Scientist: The target is an ABM domain-containing protein from Actinomycetes, possibly one domain of a longer chain. The site spans helices and the neighboring strands, and the binder is a 90-residue minibinder.

Target sequence: MQPVTWINIFAVPADRAEEFSAIWHDLFAPHFSAKPGFVSYRMHRATSPDTRFRFVNVTLWESAEHIAAAHDERFRELVSRPELDGITAHPGIYEIISEG

Starting binder: HKLSKEEILEEFKKELEEAKEERRKEYEEEGLEFDEEEMDEIIETIYEMFEVFMPKVEDAEEHMKLYVEFLKILFNARLRKARKKKEEEQ

In silico complex, binder last:
């Protein structure tokens, strides 16, 4: 089975970077890590202070169905937290076409 | 002209139902059993994901296209299972 990649690019203001990073790590990472079909995640922070796209999260899953199942009621509660107001997310579904 | 949130959600729901009907025709043409409840559950999941993300996105039309493609990926997975099941029965 070929893994499916869910990539999310987050626009986060610089003065909210530590708050966002902590929320994702403390709340979202355990949520996804406990879901069937979850393989791994890598959260990336931009090295430039001038970018609006400050974080990129790459998650690997066994299937698209597992991705959909992980976006359940608990996920919707987490996304609705007021600490995330004003942050935008730019998700996409990808397949691995090469790796080294 | 910008669409309101309600107009976007209504248009999205319409696209999801259209995709389901296109898939139903494909099942009928191939002699496959179409489980409408299963497809409706997938649609509901995709709709709820789309709705939750709407306040977090800048380009609602682009994200509508993403979630229609997401729906198609899920439908394709179900279609492959249905095709495999029929092949095993024959």
């Amino acid at each position: 089975m070929q893994p499916v990649t869910w990539i999310n690019i987050f626009a986060v203001p610089a003065d909210r970077a530590e708050e966002f990073s902590a929320i994702w790590h403390d709340l979202f990472a355990p949520h996804f890590s406990a879901k069937p079909g979850f393989v791994s995640y890598r959260m990336h922070r931009a090295t430039s202070p001038d970018t609006r796209f400050r974080f990129v999260n790459v998650t690997l899953w066994e299937s698209a169905e597992h991705i959909a199942a992980a976006h359940d009621e608990r996920f919707r509660e987490l996304v609705s937290r007021p600490e995330l107001d004003g942050i935008t997310a730019h998700p996409g579904i990808y397949e691995i076409i090469s790796e080294g | 002209h910008k669409l309101s949130k309600e107009e976007i959600l209504e248009e999205f729901k319409k696209e999801l139902e259209e995709a389901k009907e296109e898939r139903r025709k494909e099942y009928e043409e191939e002699g496959l059993e179409f489980d409408e409840e299963e497809m409706d559950e997938i649609i509901e999941t995709i709709y709820e994901m789309f709705e939750v993300f709407m306040p977090k996105v800048e380009d609602a039309e682009e994200h509508m296209k993403l979630y229609v493609e997401f729906l198609k990926i899920l439908f394709n997975a179900r279609l492959r299972k249905a095709r495999k099941k029929k092949e095993e029965e024959q």

How do they meet?

Colleague: Binder helices 2 and 3 cover target helix residues such as A68, H71's neighbor F75 and R76, along with strand residues such as W6, P91 and I93. All structures and binding effects here are computed, not measured. Each variant is compared with the parent, the best design up to that point.

Scientist: Take E58P/R78N. Binder loop residue E58 forms a salt bridge with target R52 and rests against H90, while binder R78 grazes target E65. What happens?

Colleague: The variant ranks worse, and its placement on the target is uncertain. Losing the salt bridge or stiffening the loop could matter, but the two mutations can't be judged separately.

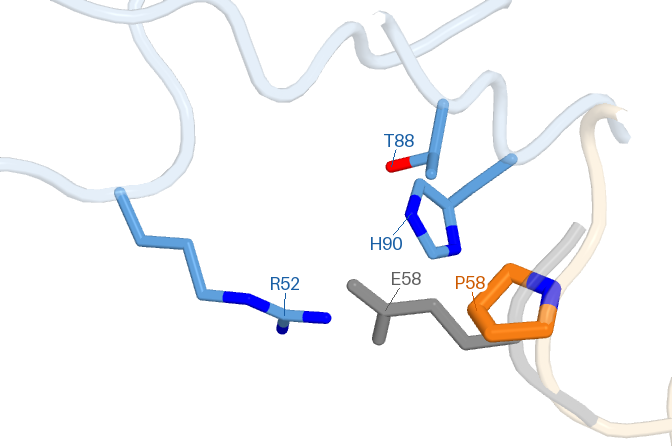
Binder mutation E58P near target R52, T88 and H90, with the old side chain gray, the new one orange and target residues blue. These views use one predicted model apiece and draw its polar contacts as dashes; the description keeps to bonds found in a majority of the models.

Scientist: What about L66Q? That leucine in binder helix 3 lies against target P91 and G92.

Colleague: It is predicted to diminish binding, and no reliable arrangement of the complex emerges. A polar amide is probably a poor substitute for leucine on this nonpolar stretch of strand.

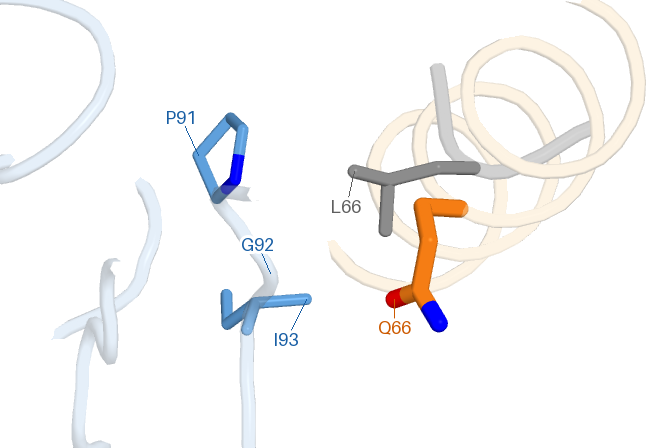
Binder mutation L66Q with target P91, G92 and I93.

Scientist: In the same helix, L74 touches target A64 and E65. How does L74A fare?

Colleague: It ranks better and becomes the parent. Alanine only brushes those residues, but binder I42 now reaches target E65, and binder M49 adds target W6 and I67, although binder V52 loses target V79. Trimming the side chain may let the helices settle more snugly.

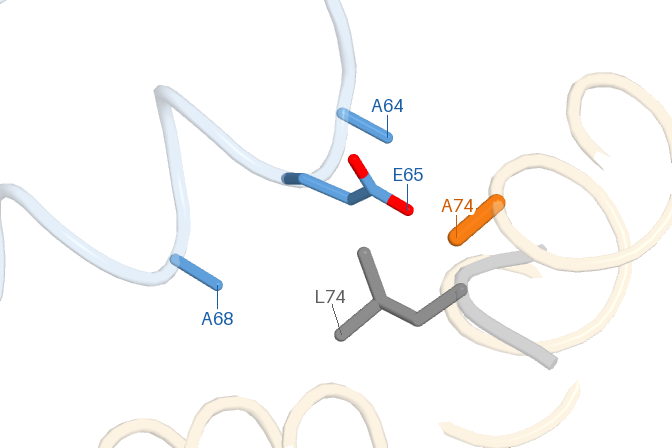
Binder mutation L74A with target A64, E65 and A68.

Scientist: In this parent, E51 on binder helix 2 makes a salt bridge with target R76. And with E51S?

Colleague: We expect a weaker binder. Serine hydrogen-bonds to R76, and binder F53 gains contact with target W6, but these apparently don't make up for the lost charge pairing.

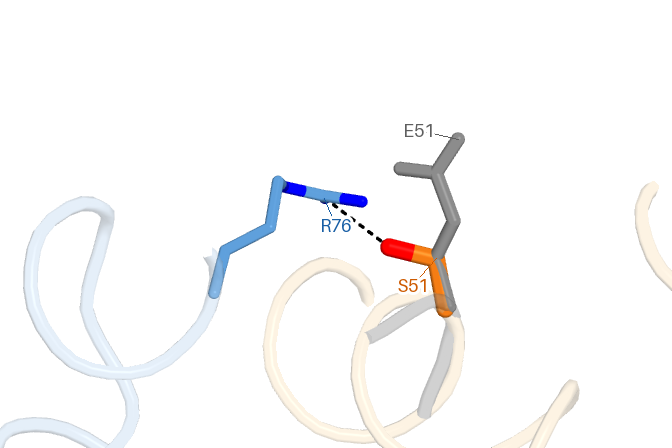
Binder mutation E51S with target R76.

Scientist: Consider M49Q/R78H. Binder M49 nestles among target W6, I67, A68 and H71, and binder R78 now has a salt bridge with target E65.

Colleague: That variant ranks far worse, with no dependable binding geometry. It puts a polar group in a largely nonpolar pocket and gives up a reliable positive charge, so either change could be responsible.

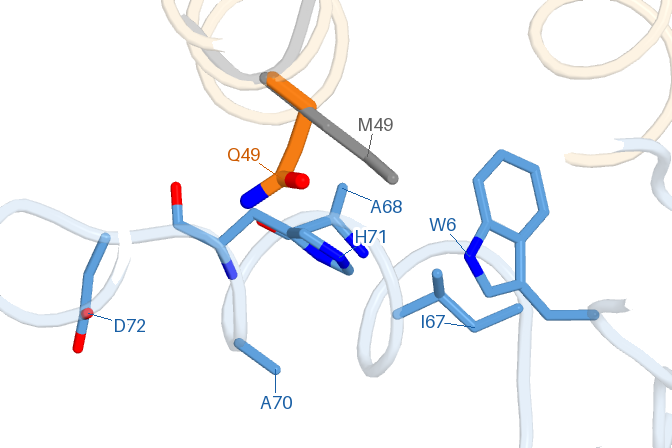
Binder mutation M49Q, laid onto the parent's pose, with target W6, I67, A68, H71 and D72.

Scientist: What does F53L/R80H do? Binder F53 sits against target H71 and F75, and binder R80 against target Q2.

Colleague: The pair is predicted to diminish binding. Leucine keeps both neighbors, while histidine makes no lasting contact with the target. An aromatic ring may suit position 53 better, though the loss at position 80 could also explain it.

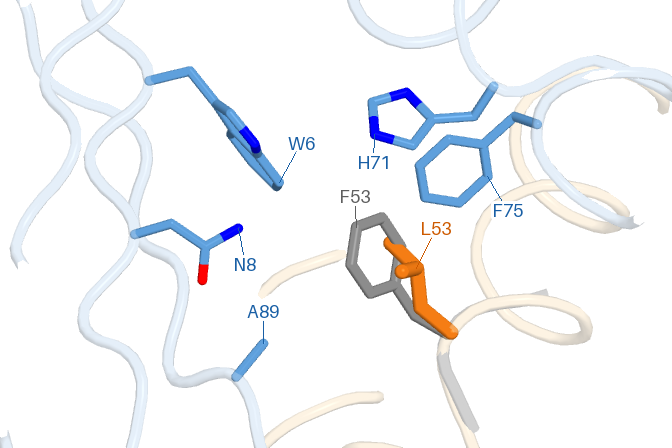
Binder mutation F53L with target W6, N8, H71, F75 and A89.

Scientist: How about E51Q, at the binder glutamate paired with target R76?

Colleague: A much weaker binder is expected, and the prediction can't place it with confidence. Glutamine has nearly glutamate's shape but no charge, so together with serine it suggests that the negative charge matters. The contacts don't explain why glutamine fares so much worse than serine.

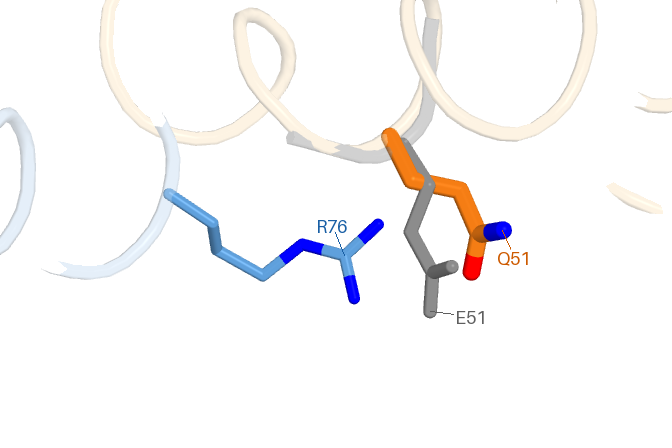
Binder mutation E51Q with target R76.

Scientist: Then I42R/M49V. In binder helix 2, I42 leans on target E65, and M49 fills the pocket by target W6 and H71.

Colleague: This ranks far worse, and how it would dock is unclear. Arginine might seem a natural partner for E65, but no such pairing is established. Short, branched valine may underfill the pocket, though neither mutation is isolated.

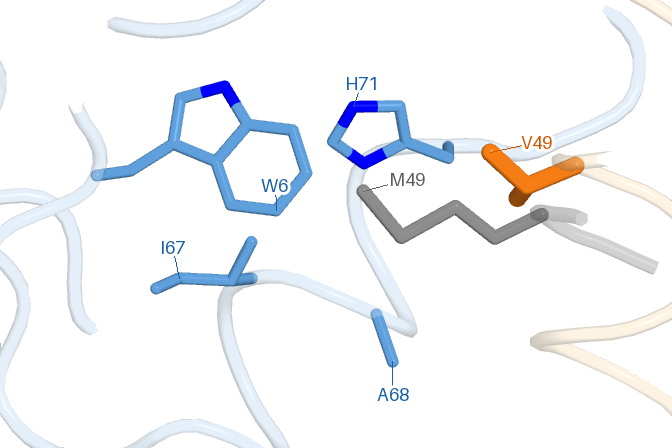
Binder mutation M49V with target W6, I67, A68 and H71.

Scientist: And I42Y/Y67V/R78K? Binder I42 and R78 both meet target E65, the latter by a salt bridge, and binder Y67 skims target W6.

Colleague: Together they are predicted to diminish binding sharply, leaving no trustworthy model of the complex. Tyrosine could crowd position 42, or losing the ring at 67 could unsettle the binder's own packing, but both are guesses.

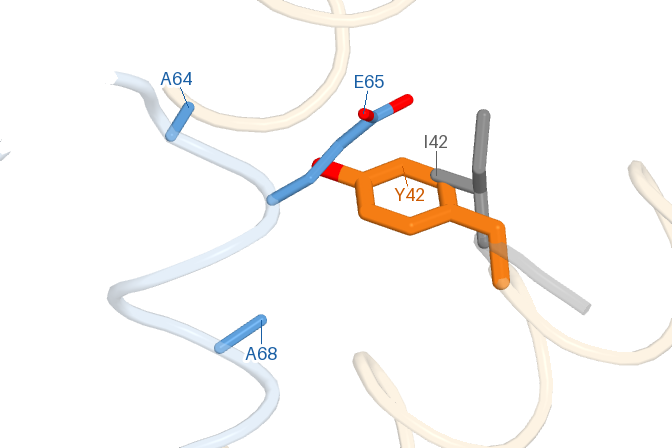
Binder mutation I42Y with target A64, E65 and A68.

Scientist: F70, in binder helix 3, spreads across target W6, A64, I67, A68 and I93. What comes of F70L?

Colleague: It is predicted to boost binding, so it is carried forward. Leucine retains only A64 and I93, and binder E58 loses a hydrogen bond to target T88, but binder F53 now reaches target W6. As with L74A, less bulk may let neighboring residues fit better.

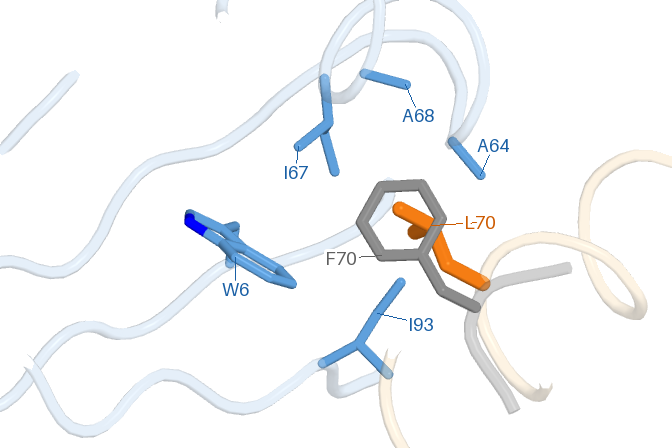
Binder mutation F70L with target W6, A64, I67, A68 and I93.

Scientist: What of M49H/I73M? Binder M49 currently contacts target W6, A68 and H71, and binder I73 contacts target A64 and I93.

Colleague: The variant ranks far worse, despite new contacts. Histidine hydrogen-bonds to target H71 and adds I67, and methionine reaches target V4. However, binder F53 trades target W6 and H71 for A89 and P91, and binder L70 loses target I93. That disturbed packing may outweigh the gains, whichever mutation causes it.

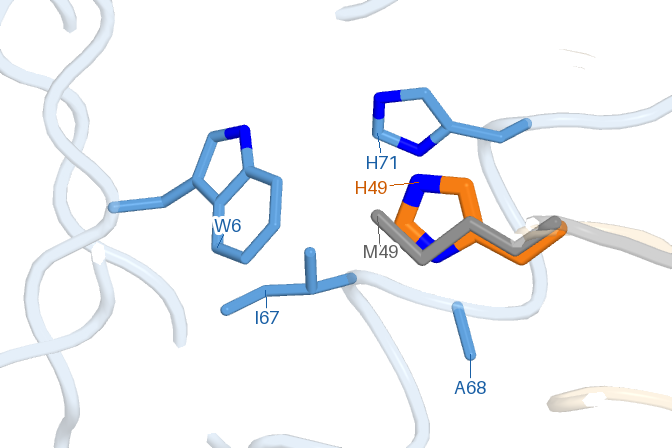
Binder mutation M49H with target W6, I67, A68 and H71.

Scientist: Suppose binder I42, against target E65, changes alone, as I42L.

Colleague: It ranks about the same, and the parent stays. Leucine keeps that contact, and binder R78 gains some packing against E65. The two similarly sized nonpolar side chains seem interchangeable here.

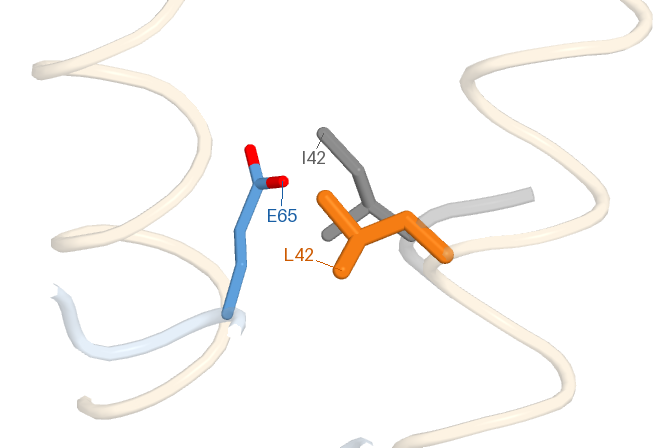
Binder mutation I42L with target E65.

Scientist: How does E51Q/L66I/R78K compare? Binder E51 and R78 form salt bridges with target R76 and E65 respectively, and binder L66 covers target W6, P91, G92 and I93.

Colleague: It is expected to be a weaker binder. Lysine preserves its salt bridge, but glutamine hardly reaches R76, and isoleucine keeps only W6. E51Q was already unfavorable alone, and isoleucine's different branching may add to the cost by uncovering the strand.

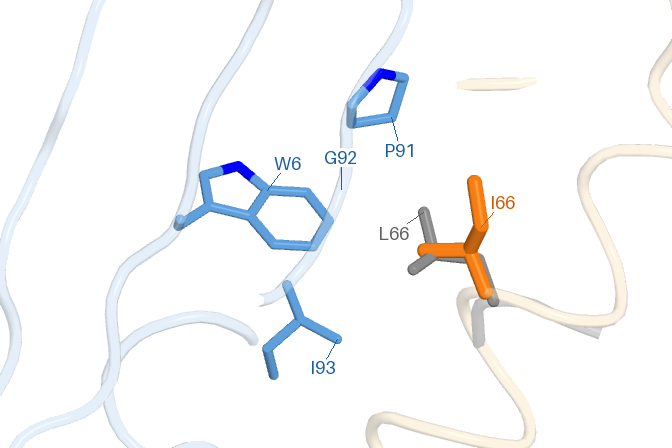
Binder mutation L66I with target W6, P91, G92 and I93.

Scientist: Now K56Q/E69L. Binder K56 touches target V79, hydrogen-bonds to the backbone of L84, and makes a backbone-to-backbone hydrogen bond with A89. Binder E69 lightly contacts target I93.

Colleague: These mutations are predicted to diminish binding greatly, and the binder's position becomes uncertain. Glutamine may lack the reach and charge to engage the target backbone as lysine does, but E69L could contribute too.

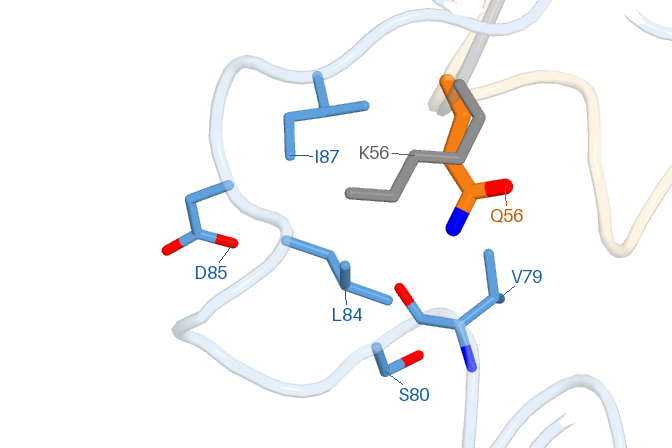
Binder mutation K56Q, laid onto the parent's pose, with target V79, S80, L84, D85 and I87.

Scientist: What about E51D/F53Y? Binder E51 pairs with target R76, and binder F53 lies among target W6, H71 and F75.

Colleague: This is expected to be a stronger binder, and it takes over as parent. Aspartate keeps the salt bridge. Tyrosine keeps the ring's contacts, adds target A89 and hydrogen-bonds to target N8. Its hydroxyl plausibly satisfies a polar group beside the aromatic pocket, though the credit belongs to the pair.

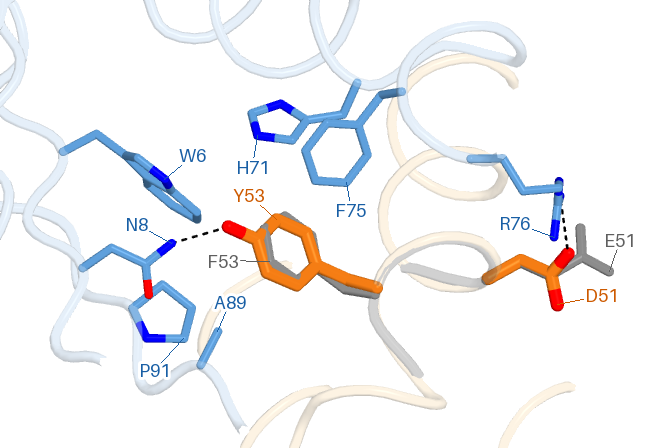
Binder mutations F53Y and E51D with target W6, N8, H71, F75, R76, A89 and P91.

Scientist: Take T45Q/V52I, both in binder helix 2. T45 rests on target A68 and A69, and V52 on target F75 and R76.

Colleague: The variant ranks better, so both are kept. Glutamine holds the same neighbors, and isoleucine extends to target D72. Binder K56 gains a hydrogen bond to the backbone of target V79, while binder A74 loses target E65. The larger side chains may cover the surface more fully, though their separate effects are unknown.

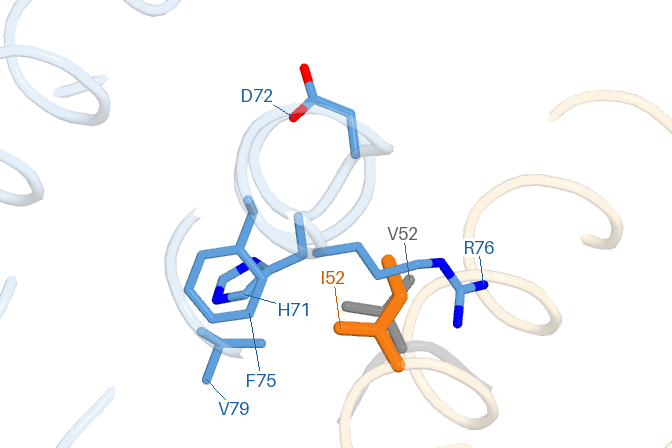
Binder mutation V52I with target H71, D72, F75, R76 and V79.

Scientist: And I46V/E48L/D51E? Binder I46 touches target A68, binder E48 now sits near the similarly charged target E73, and binder D51 pairs with target R76.

Colleague: The combination is predicted to boost binding and is carried forward. Valine just grazes A68, leucine lies against target D72 and E73, and the restored glutamate keeps the salt bridge. Binder A74 gains target A64 and E65, while binder I52 loses target D72 and binder E58 loses target T88. Relieving the repulsion at position 48 is a plausible reason, but it isn't isolated.

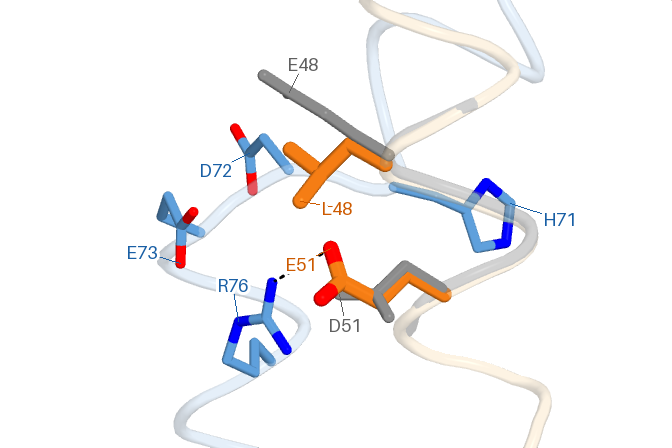
Binder mutations E48L and D51E with target H71, D72, E73 and R76.

Scientist: Which design is best overall?

Colleague: That one, which carries T45Q/I46V/E48L/V52I/F53Y/F70L/L74A relative to the start. It ranks far better than the starting binder, and its interface is predicted with confidence.

Final binder: HKLSKEEILEEFKKELEEAKEERRKEYEEEGLEFDEEEMDEIIEQVYLMFEIYMPKVEDAEEHMKLYVELLKIAFNARLRKARKKKEEEQ

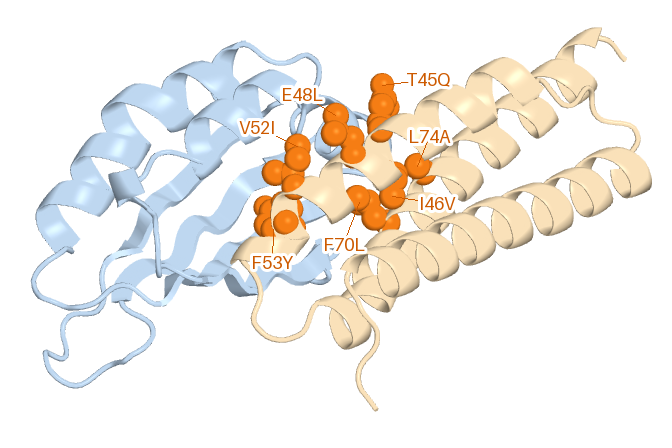
The whole final complex, with the target pale blue, the binder pale orange and side chains that differ from the start as orange spheres.

Scientist: So what does this target want from a binder?

Colleague: The predictions favor a nonpolar center without excess bulk. Binder M49 fills the pocket of target W6, I67, A68 and H71, and binder L66 covers target W6 and P91 through I93. Near target A64, binder L70 and A74 are preferred to the larger originals, with binder I73 alongside. Binder Y53 combines aromatic packing with modelled hydrogen bonds to target W6, N8 and H71, and binder I52 covers target F75 and R76.

Around that center, they favor an acidic residue at binder 51 for target R76, and isoleucine or leucine at binder 42. The best design also keeps binder K56 for the target backbone, binder E58 for target R52 and binder R78 for target E65, though these were only changed in combination.

The clearest things to avoid are a neutral residue at binder 51 and a polar one at 66. More tentatively, avoid replacing binder M49, which fared badly in every combination tried, or putting a negative charge at binder 48 beside target E73.